# Editing an antibody against a DUF302 protein

The target is a DUF302 domain-containing protein from Burkholderiales, and the binder is an antibody Fv. All structures and binding effects here are computed rather than measured, so they may be mistaken.

Target sequence: MSADSKEGTHDNGVVTVASTQGALATADKLEALIRARGLTLFARIDFSGDAARAGLAMPPSQLLVFGNPQAGTPLMQAVPTAALDLPLKVLAWEDADGRAWLSYNAPDYLRARHGLDAGFMKPLSGVVALVEAALKAS

Starting design: VH: EVKLQESGAELVKPGASVKLSCKASGYTFTDYAIDWVKQRPGQGLEWIGNIDPGNGNTNYNEKFKNKATLTVDTSSSTAYMQLSSLTSDDSAVYYCARSPAYSKPRIHNVMEFWGQGTSVTVSS VL: DIVMTQSQKFMSTSVGDRVSITCKASQNVGWSVSWYQQKPGKSPKPLIYWISIRLTGVPDRFTGSRSGTDFTLTISNVQSEDLADYFCEQSYRGKYTFGAGTKLELK

Predicted structure:
């Protein structure tokens, strides 16, 4: 597979944007924002920490899994298999050069993949606003 | 299929300039950088520099910044390298290669696809 | 400027052997190290990027590893088709530097 590293959306539905901070600091800010907005943080998975525990190395990589059951349950009632891609999630990670990025599944991609009505765009788009807030200077 | 097609061999006089071309196909030209690499006969590889067709930014090896000028024509998906003030030390094969643009995450940070090389011979 | 040093210019081996080609970076280069193979009359071909990840079609007898700023390409069970020049390369922050190369020869 050729390297396809660009800010924005890839053909595979992954949106990637540059972060203004390192991956750990970005993940901490995302967690704080999730909690401040009354969302549930279901999981924070530390892939690079897990790798280190197994005696392997990789750059920092943390996945935050978050949501609101009131918003997510109607999606899964409409299309039960949408649960494969829910709750929403965002990845804070560092590339081979140590530059930090945020990645998430594009709302349009998720909607099309699961055949969801256009009315579900609002609940699927919650990750976009969260990412934009995390990139702002405070 | 990704393909980089380089221009033909050049025989040039000392002090002259030459402009080499690298025509890209099989991918979105503005999504990747184009790198240029020098190899003299029996010698190793020297990176000259790269250009990002998406924003026009160039990066040069300091050794070559007064020797090479990198440009692109996005309408023809073609990258160019002009070599100036040629001497016998400039006689080499010159490759173009595609790499990830620096402005994007460095996931596959390798020159994955290479042109066939252009031979430049500088003789009086 | 980041220097990539391959201290061995030539290595002699036999079919079936295991060889290790080494490369030292002059500073931290993150994970931005690749290995290239070049056969006579051909363009270079990448084998490994991100220190240890093989490109598609590269046999698993080629492995890459790191210890600090020292990088190693190991070829197990060397085949006659592996006769080539091998170059390490760093691409840290979008600037590239090649090692001088190591030529692998049969005894």
């Amino acid at each position: 597979m050729s390297a396809d590293s660009k800010e924005g959306t890839h053909d595979n539905g992954v949106v990637t944007v540059a972060s203004t901070q390192g991956a750990l600091a970005t993940a901490d800010k995302l967690e704080a924002l999730i909690r401040a907005r009354g969302l549930t943080l279901f999981a924070r998975i530390d892939f690079s920490g897990d790798a280190a525990r197994a005696g392997l190395a990789m750059p920092p990589s943390q996945l935050l899994v978050f949501g609101n059951p009131q918003a997510g349950t109607p999606l899964m009632q409409a299309v039960p298999t949408a649960a494969l891609d829910l709750p929403l999630k965002v990845l804070a990670w560092e590339d081979a050069d140590g530059r930090a990025w945020l990645s998430y599944n594009a709302p349009d991609y998720l909607r099309a993949r699961h055949g969801l009505d256009a009315g579900f765009m609002k609940p699927l788009s919650g990750v976009v606003a969260l990412v934009e807030a995390a990139l702002k200077a405070s | 299929e990704v393909k980089l097609q380089e221009s033909g061999a050049e025989l040039v006089k000392p002090g002259a300039s030459v402009k080499l071309s690298c025509k890209a196909s099989g991918y979105t030209f503005t999504d990747y950088a184009i790198d240029w690499v020098k190899q003299r006969p029996g010698q190793g590889l020297e990176w000259i520099g790269n250009i990002d067709p998406g924003n026009g930014n160039t990066n040069y090896n300091e050794k070559f910044k007064n020797k090479a000028t990198l440009t692109v024509d996005t309408s023809s998906s073609t990258a160019y390298m002009q070599l100036s003030s040629l001497t016998s030390d400039d006689s080499a094969v010159y490759y173009c290669a595609r790499s990830p643009a620096y402005s994007k995450p460095r996931i596959h940070n390798v020159m994955e696809f290479w042109g066939q090389g252009t031979s430049v011979t500088v003789s009086s | 400027d980041i220097v990539m040093t391959q201290s061995q210019k030539f290595m002699s081996t036999s079919v079936g052997d295991r060889v290790s080609i080494t490369c030292k970076a002059s500073q931290n280069v993150g994970w931005s190290v690749s290995w290239y193979q070049q056969k006579p009359g051909k363009s270079p071909k990448p084998l490994i990027y991100w220190i240890s990840i093989r490109l598609t079609g590269v046999p698993d007898r080629f492995t890459g590893s790191r210890s600090g700023t020292d990088f190693t390409l190991t070829i197990s069970n060397v085949q006659s088709e592996d006769l080539a020049d091998y170059f390490c390369e760093q691409s840290y922050r979008g600037k590239y530097t090649f090692g001088a190369g190591t030529k692998l020869e049969l005894k």

Numbering runs sequentially along each chain, without an antibody numbering scheme. H: and L: mark the binder's heavy and light chains, and unprefixed residues belong to the target.

The antibody sits on a target loop containing A96 and D97, and on the strands beside it. In CDR-H3, H:P105 and H:I107 rest on W93, H:R106 forms a salt bridge with D97, and backbone hydrogen bonds reach D95, A96 and R99. From the light chain, L:W31 covers A57, M58, P59 and A96, with L:W50 alongside, while L:S32, L:Y92 and L:R93 gather around D97.

## Design 1: H:Y32L + H:P100R

H:Y32, in CDR-H1, lies against A3 and hydrogen-bonds to its backbone. H:P100, in CDR-H3, has no consistent target contact.

Predicted binding is much weaker, and the complex cannot be placed reliably. Leucine lacks tyrosine's hydroxyl, and replacing proline may loosen CDR-H3, but the two effects cannot be separated. The start remains the running best.

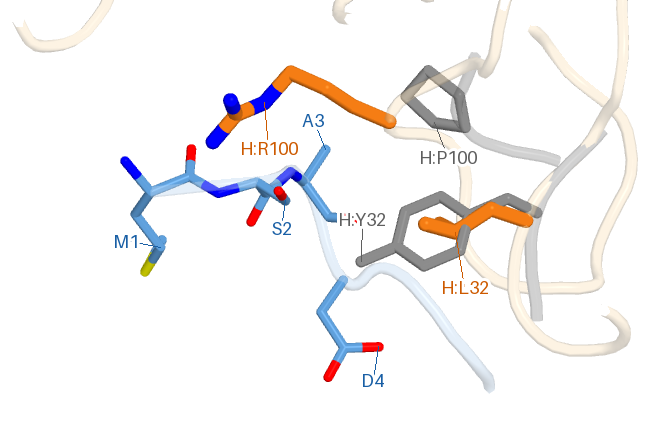
H:Y32L and H:P100R near M1, S2, A3 and D4, with old side chains in gray, new ones in orange and target residues in blue. The close-ups each come from a single predicted structure, whose polar contacts are dashed; the discussion ignores those that don't recur across predictions.

## Design 2: H:P105I + L:G30A

H:P105 nestles against W93 and W101, while L:G30, in CDR-L1, only grazes A96.

The pair gives weaker predicted binding and an uncertain pose. Isoleucine is hydrophobic, but lacks the ring that restrains the backbone and fits against aromatic faces. That could explain the loss, though the alanine may contribute.

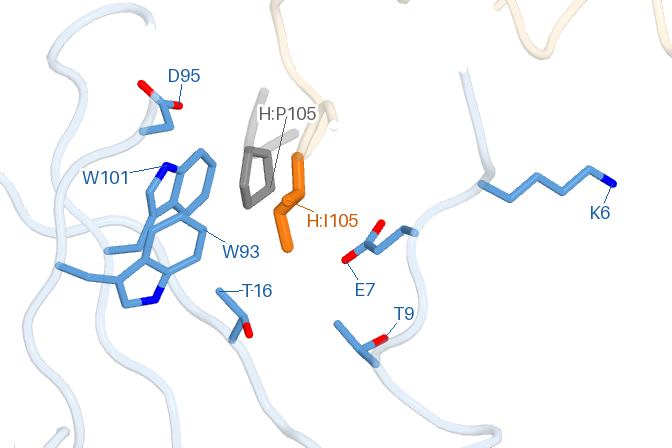
H:P105I among target residues including T16, W93 and W101.

## Design 3: H:Y32R + H:N109E

H:Y32, the contact with A3, becomes arginine. H:N109, a CDR-H3 residue that brushes A96, becomes glutamate.

Predicted binding is far weaker, with no dependable pose to inspect. The glutamate may be unwelcome near acidic D97, or losing the tyrosine may be costly.

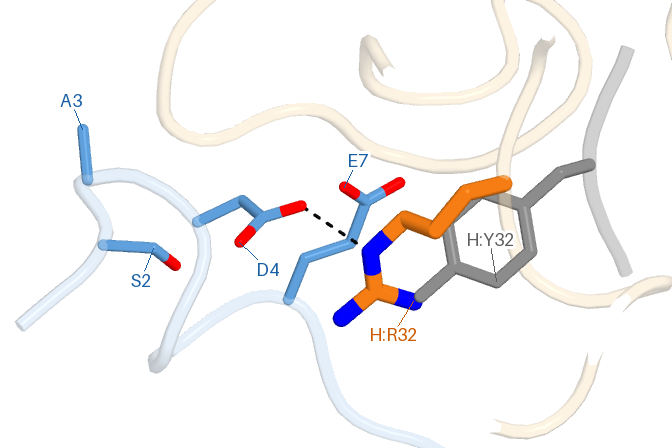
H:Y32R beside S2, A3, D4 and E7.

## Design 4: H:I107K

H:I107 sets its branched hydrocarbon side chain against W93.

Lysine here makes predicted binding much weaker and leaves the pose unresolved. A flexible, charged side chain is probably a poor replacement at a contact that shields a tryptophan from water.

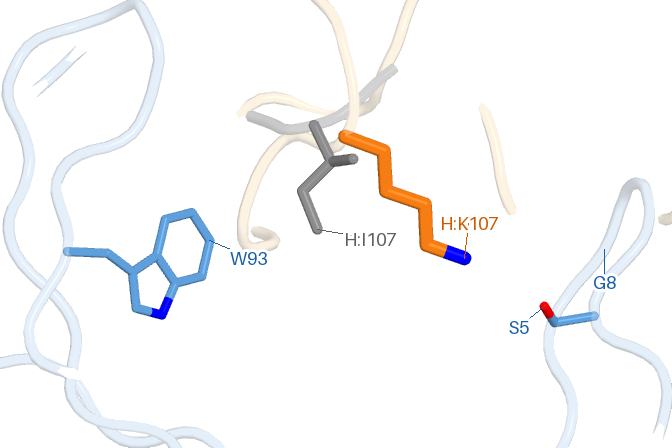
H:I107K with S5, G8 and W93.

## Design 5: H:N109D + L:Y92F

H:N109 lies at the edge of A96, and L:Y92, in CDR-L3, leans on D97.

Binding is predicted to be weaker, and the model settles on no clear arrangement. This is another setback involving an acid at H:109, consistent with repulsion from D97. Both came with a second edit, however, and here the missing tyrosine hydroxyl could matter too.

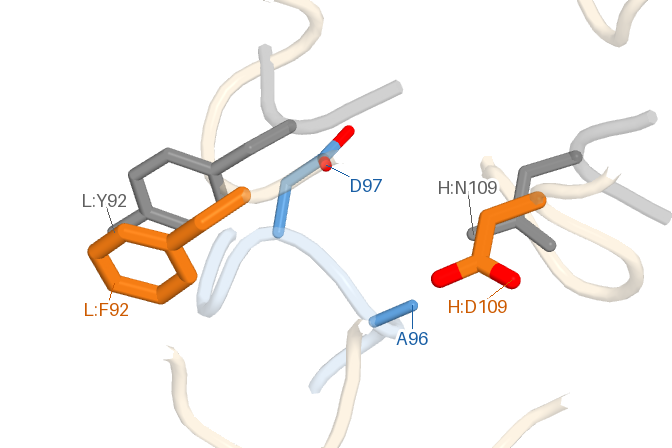
H:N109D and L:Y92F around A96 and D97.

## Design 6: H:F113M + L:R93N

H:F113, at the end of CDR-H3, makes no regular target contact. L:R93, in CDR-L3, rests against D97 and hydrogen-bonds to it through its own backbone.

Predicted binding is about the same, so neither edit is kept. H:M113 stays off the target, and L:N93 retains a backbone bond to D97, which suggests that arginine is not essential there. The pose shifts: among other changes, H:N109 gains a hydrogen bond to D97 and L:W31 loses its hold on A96.

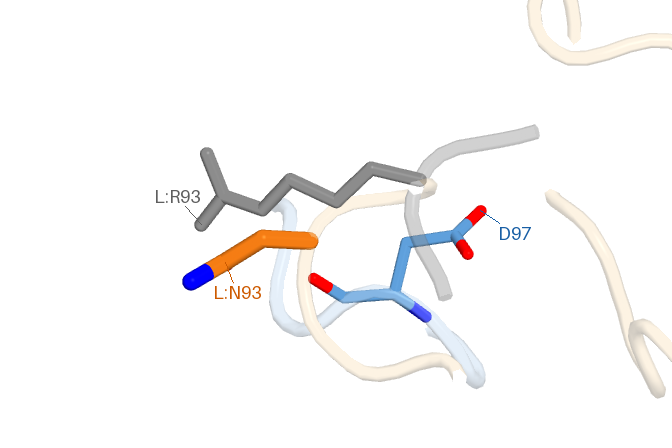
L:R93N next to D97.

## Design 7: H:Y102F + L:G30K

H:Y102, in CDR-H3, lies along R99 and bonds to it through the binder's backbone. L:G30 has only its glancing contact with A96.

Predicted binding is stronger, making this the running best. H:F102 keeps the backbone bond, which needs no hydroxyl, and L:K30 forms a salt bridge with E94. The pose moves, giving H:N109 a hydrogen bond to D97 but costing several contacts, including H:I107 against W93. A positive charge beside this acidic stretch is a plausible benefit, although neither edit is tested alone.

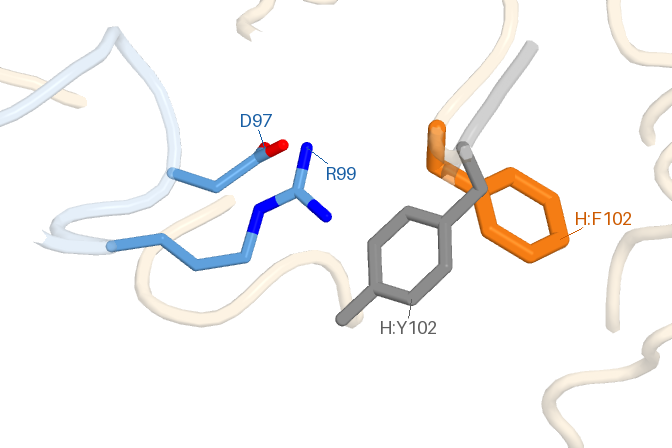
H:Y102F near D97 and R99.

## Design 8: H:H108R

H:H108, in CDR-H3, makes only fleeting contact with A96.

With arginine, predicted binding is stronger again, and the edit joins the running best. H:R108 has no lasting target contact, so direct interactions do not explain the gain. In the shifted pose, H:I107 returns to W93, and H:R106 settles against D95 and D97, away from the like charge of R99, though H:K104 loses its bond to R99. The arginine may act through loop shape or longer-range attraction.

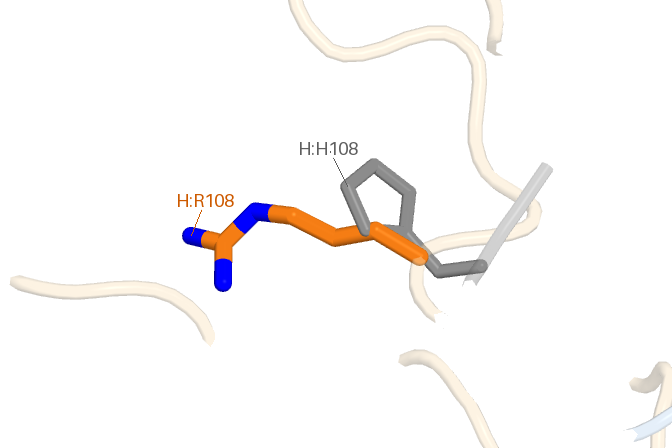
H:H108R, with the earlier binder overlaid on the new pose and no target residue close enough to draw.

## Design 9: H:P105W

In the running best, H:P105 touches T16, W93 and W101.

Predicted binding becomes far weaker, and no convincing pose emerges. Tryptophan offers more hydrophobic surface, but the site probably depends on proline's compact shape and backbone restraint.

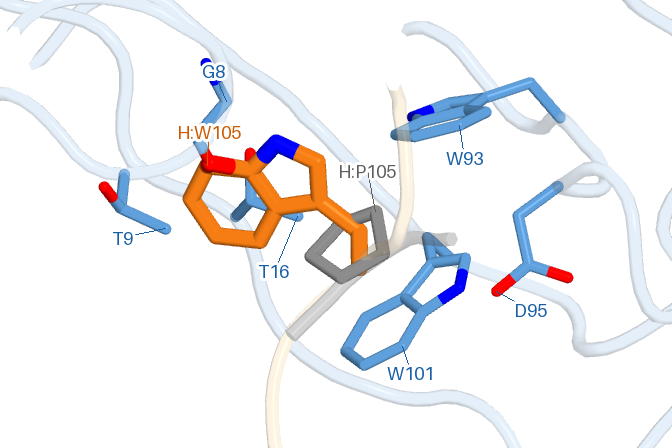
H:P105W amid target residues including T16, W93 and W101.

## Design 10: H:N109P + L:S32T

H:N109 now hydrogen-bonds to D97. L:S32, in CDR-L1, bonds to both D97 and the backbone of A96.

The result is stronger predicted binding, and both edits enter the running best. Close packing replaces those hydrogen bonds: H:P109 meets A96, and L:T32 meets A96 and D97. H:K104 regains its bond to R99, while H:R106 stops resting on D95. Exposed hydrogen bonds compete with water, so a snug fit around A96 may be worth more. Proline may also stiffen CDR-H3, but the credit belongs to the pair.

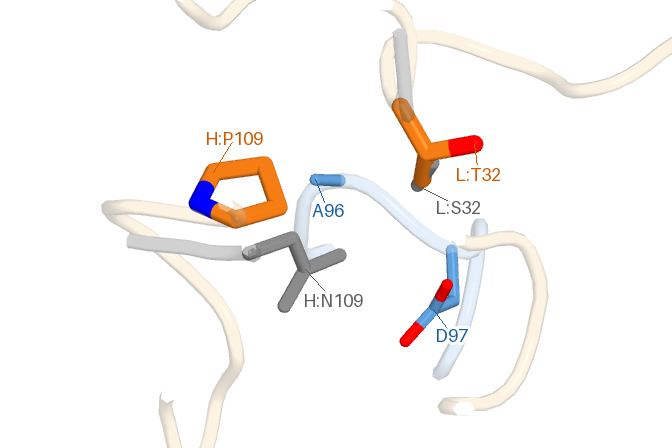
H:N109P and L:S32T beside A96 and D97.

## Design 11: H:P105E

H:P105, still seated on W93 and W101, becomes glutamate.

Much weaker predicted binding follows. The pose shifts, and H:E105 finds no stable partner on the target. A carboxylate is costly to remove from water and probably cannot replace proline's fit against the two rings.

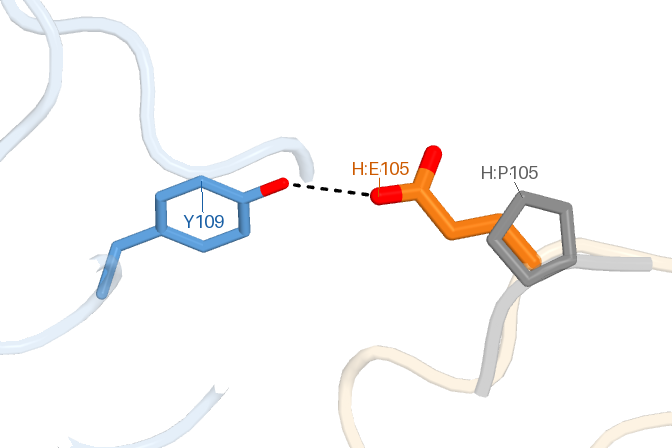
H:P105E near the target's Y109, with the earlier binder overlaid on the new pose.

## Design 12: H:Y32L + H:R98E

By now H:Y32 has no persistent target contact, and neither does H:R98 at the base of CDR-H3.

Predicted binding is essentially unchanged, and the running best stands. Neither replacement engages the target, which likely explains why even a charge reversal is tolerated. This casts suspicion on H:P100R in design 1, although H:Y32 still touched A3 then and may have mattered more.

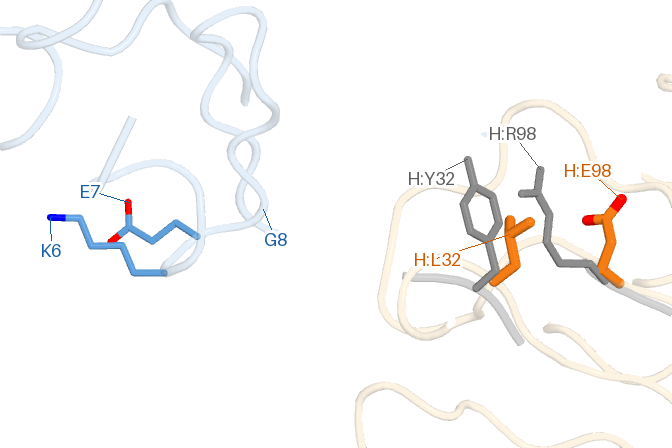
H:Y32L and H:R98E, with K6, E7 and G8 nearby.

## Design 13: H:P105N

H:P105 gives up its place on W93 and W101 to asparagine, which is small, polar and uncharged.

Predicted binding is much weaker, with no trustworthy pose. Bulk and charge alone therefore cannot account for the losses at this position. All four replacements lack proline's ring, which appears to be what the site needs.

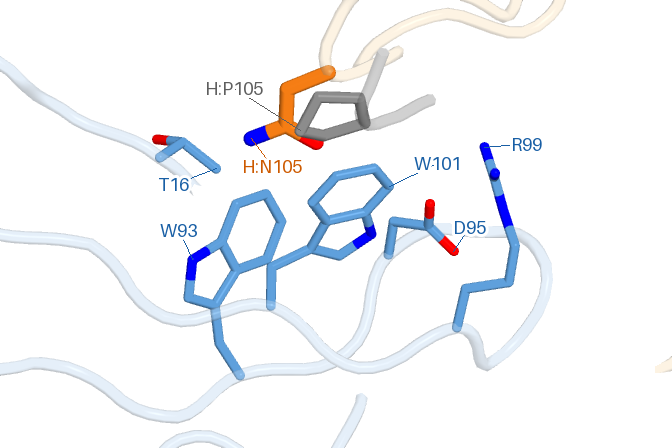
H:P105N overlaid on the earlier pose, with T16, W93, D95, R99 and W101.

## Design 14: H:Y32T + L:K30I

H:Y32 remains out of regular contact, while L:K30 now lies against D97.

This combination has weaker predicted binding. H:T32 does not engage the target, and L:I30 only skims A96, D97 and G98. L:R93 gains contact with D97, but L:W31 loses a backbone bond to A96 that it had recovered. Removing lysine's charge and reach is the likelier cause, though an indirect effect of the threonine is possible.

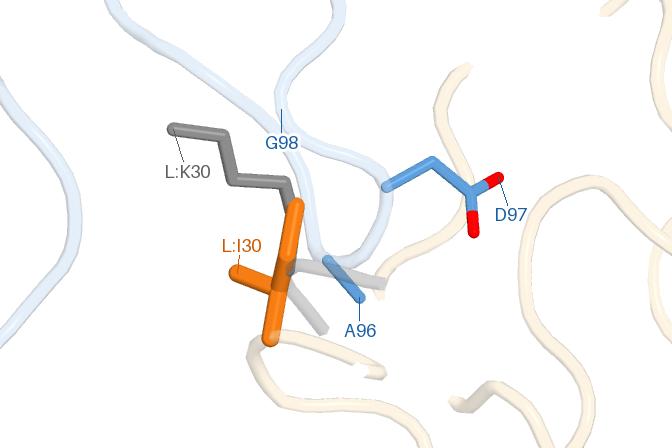
L:K30I alongside A96, D97 and G98.

## Design 15: H:D31T + L:Y92W

H:D31, in CDR-H1, has no steady partner on the target. L:Y92 still rests on D97.

Predicted binding hardly changes, and the edits are not carried forward. H:T31 stays clear, while L:W92 keeps the packing and adds a hydrogen bond to the backbone of D97. The extra bond brings no evident gain, and the contacts do not show why.

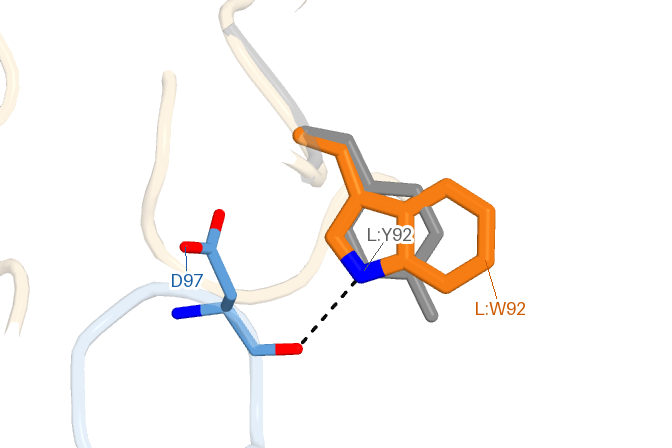
L:Y92W against D97.

## The final design and what the target favors

The best overall is design 10, which carries H:Y102F + H:H108R + H:N109P + L:G30K + L:S32T. Its predicted binding is far stronger than the start's, and its interface is modelled with confidence.

Final design: VH: EVKLQESGAELVKPGASVKLSCKASGYTFTDYAIDWVKQRPGQGLEWIGNIDPGNGNTNYNEKFKNKATLTVDTSSSTAYMQLSSLTSDDSAVYYCARSPAFSKPRIRPVMEFWGQGTSVTVSS VL: DIVMTQSQKFMSTSVGDRVSITCKASQNVKWTVSWYQQKPGKSPKPLIYWISIRLTGVPDRFTGSRSGTDFTLTISNVQSEDLADYFCEQSYRGKYTFGAGTKLELK

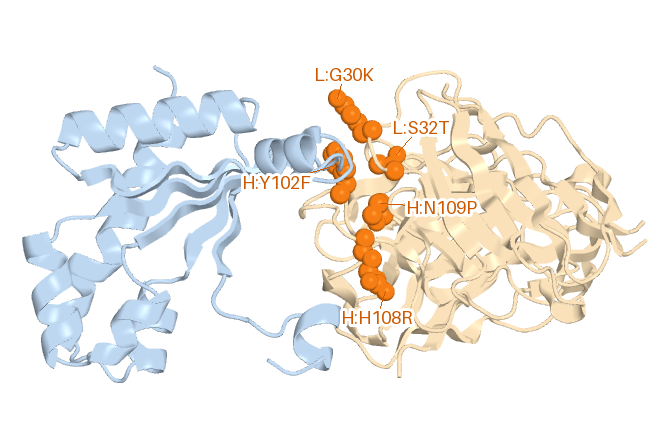
The final complex, with the target in pale blue, the binder in pale orange and side chains that differ from the start as orange spheres.

The predictions favor proline at H:105, against W93 and W101, with hydrophobic isoleucine at H:107. Backbone bonds from H:F102 and H:K104 hold R99. H:R106 pairs with D97, and L:W31 and L:W50 cover P59 and A96, although these three residues were never edited.

Around the A96–D97 loop, the predictions favor compact packing from H:P109 and L:T32, together with a positive side chain at L:30. Each of these arrived with another edit, whereas arginine at H:108 helps on its own, apparently indirectly. Tyrosine or tryptophan can serve at L:92.

The predictions argue most firmly against replacing H:P105 or putting lysine at H:107. More tentatively, they disfavor an acid at H:109, a hydrophobic replacement for L:K30 and arginine in place of H:P100.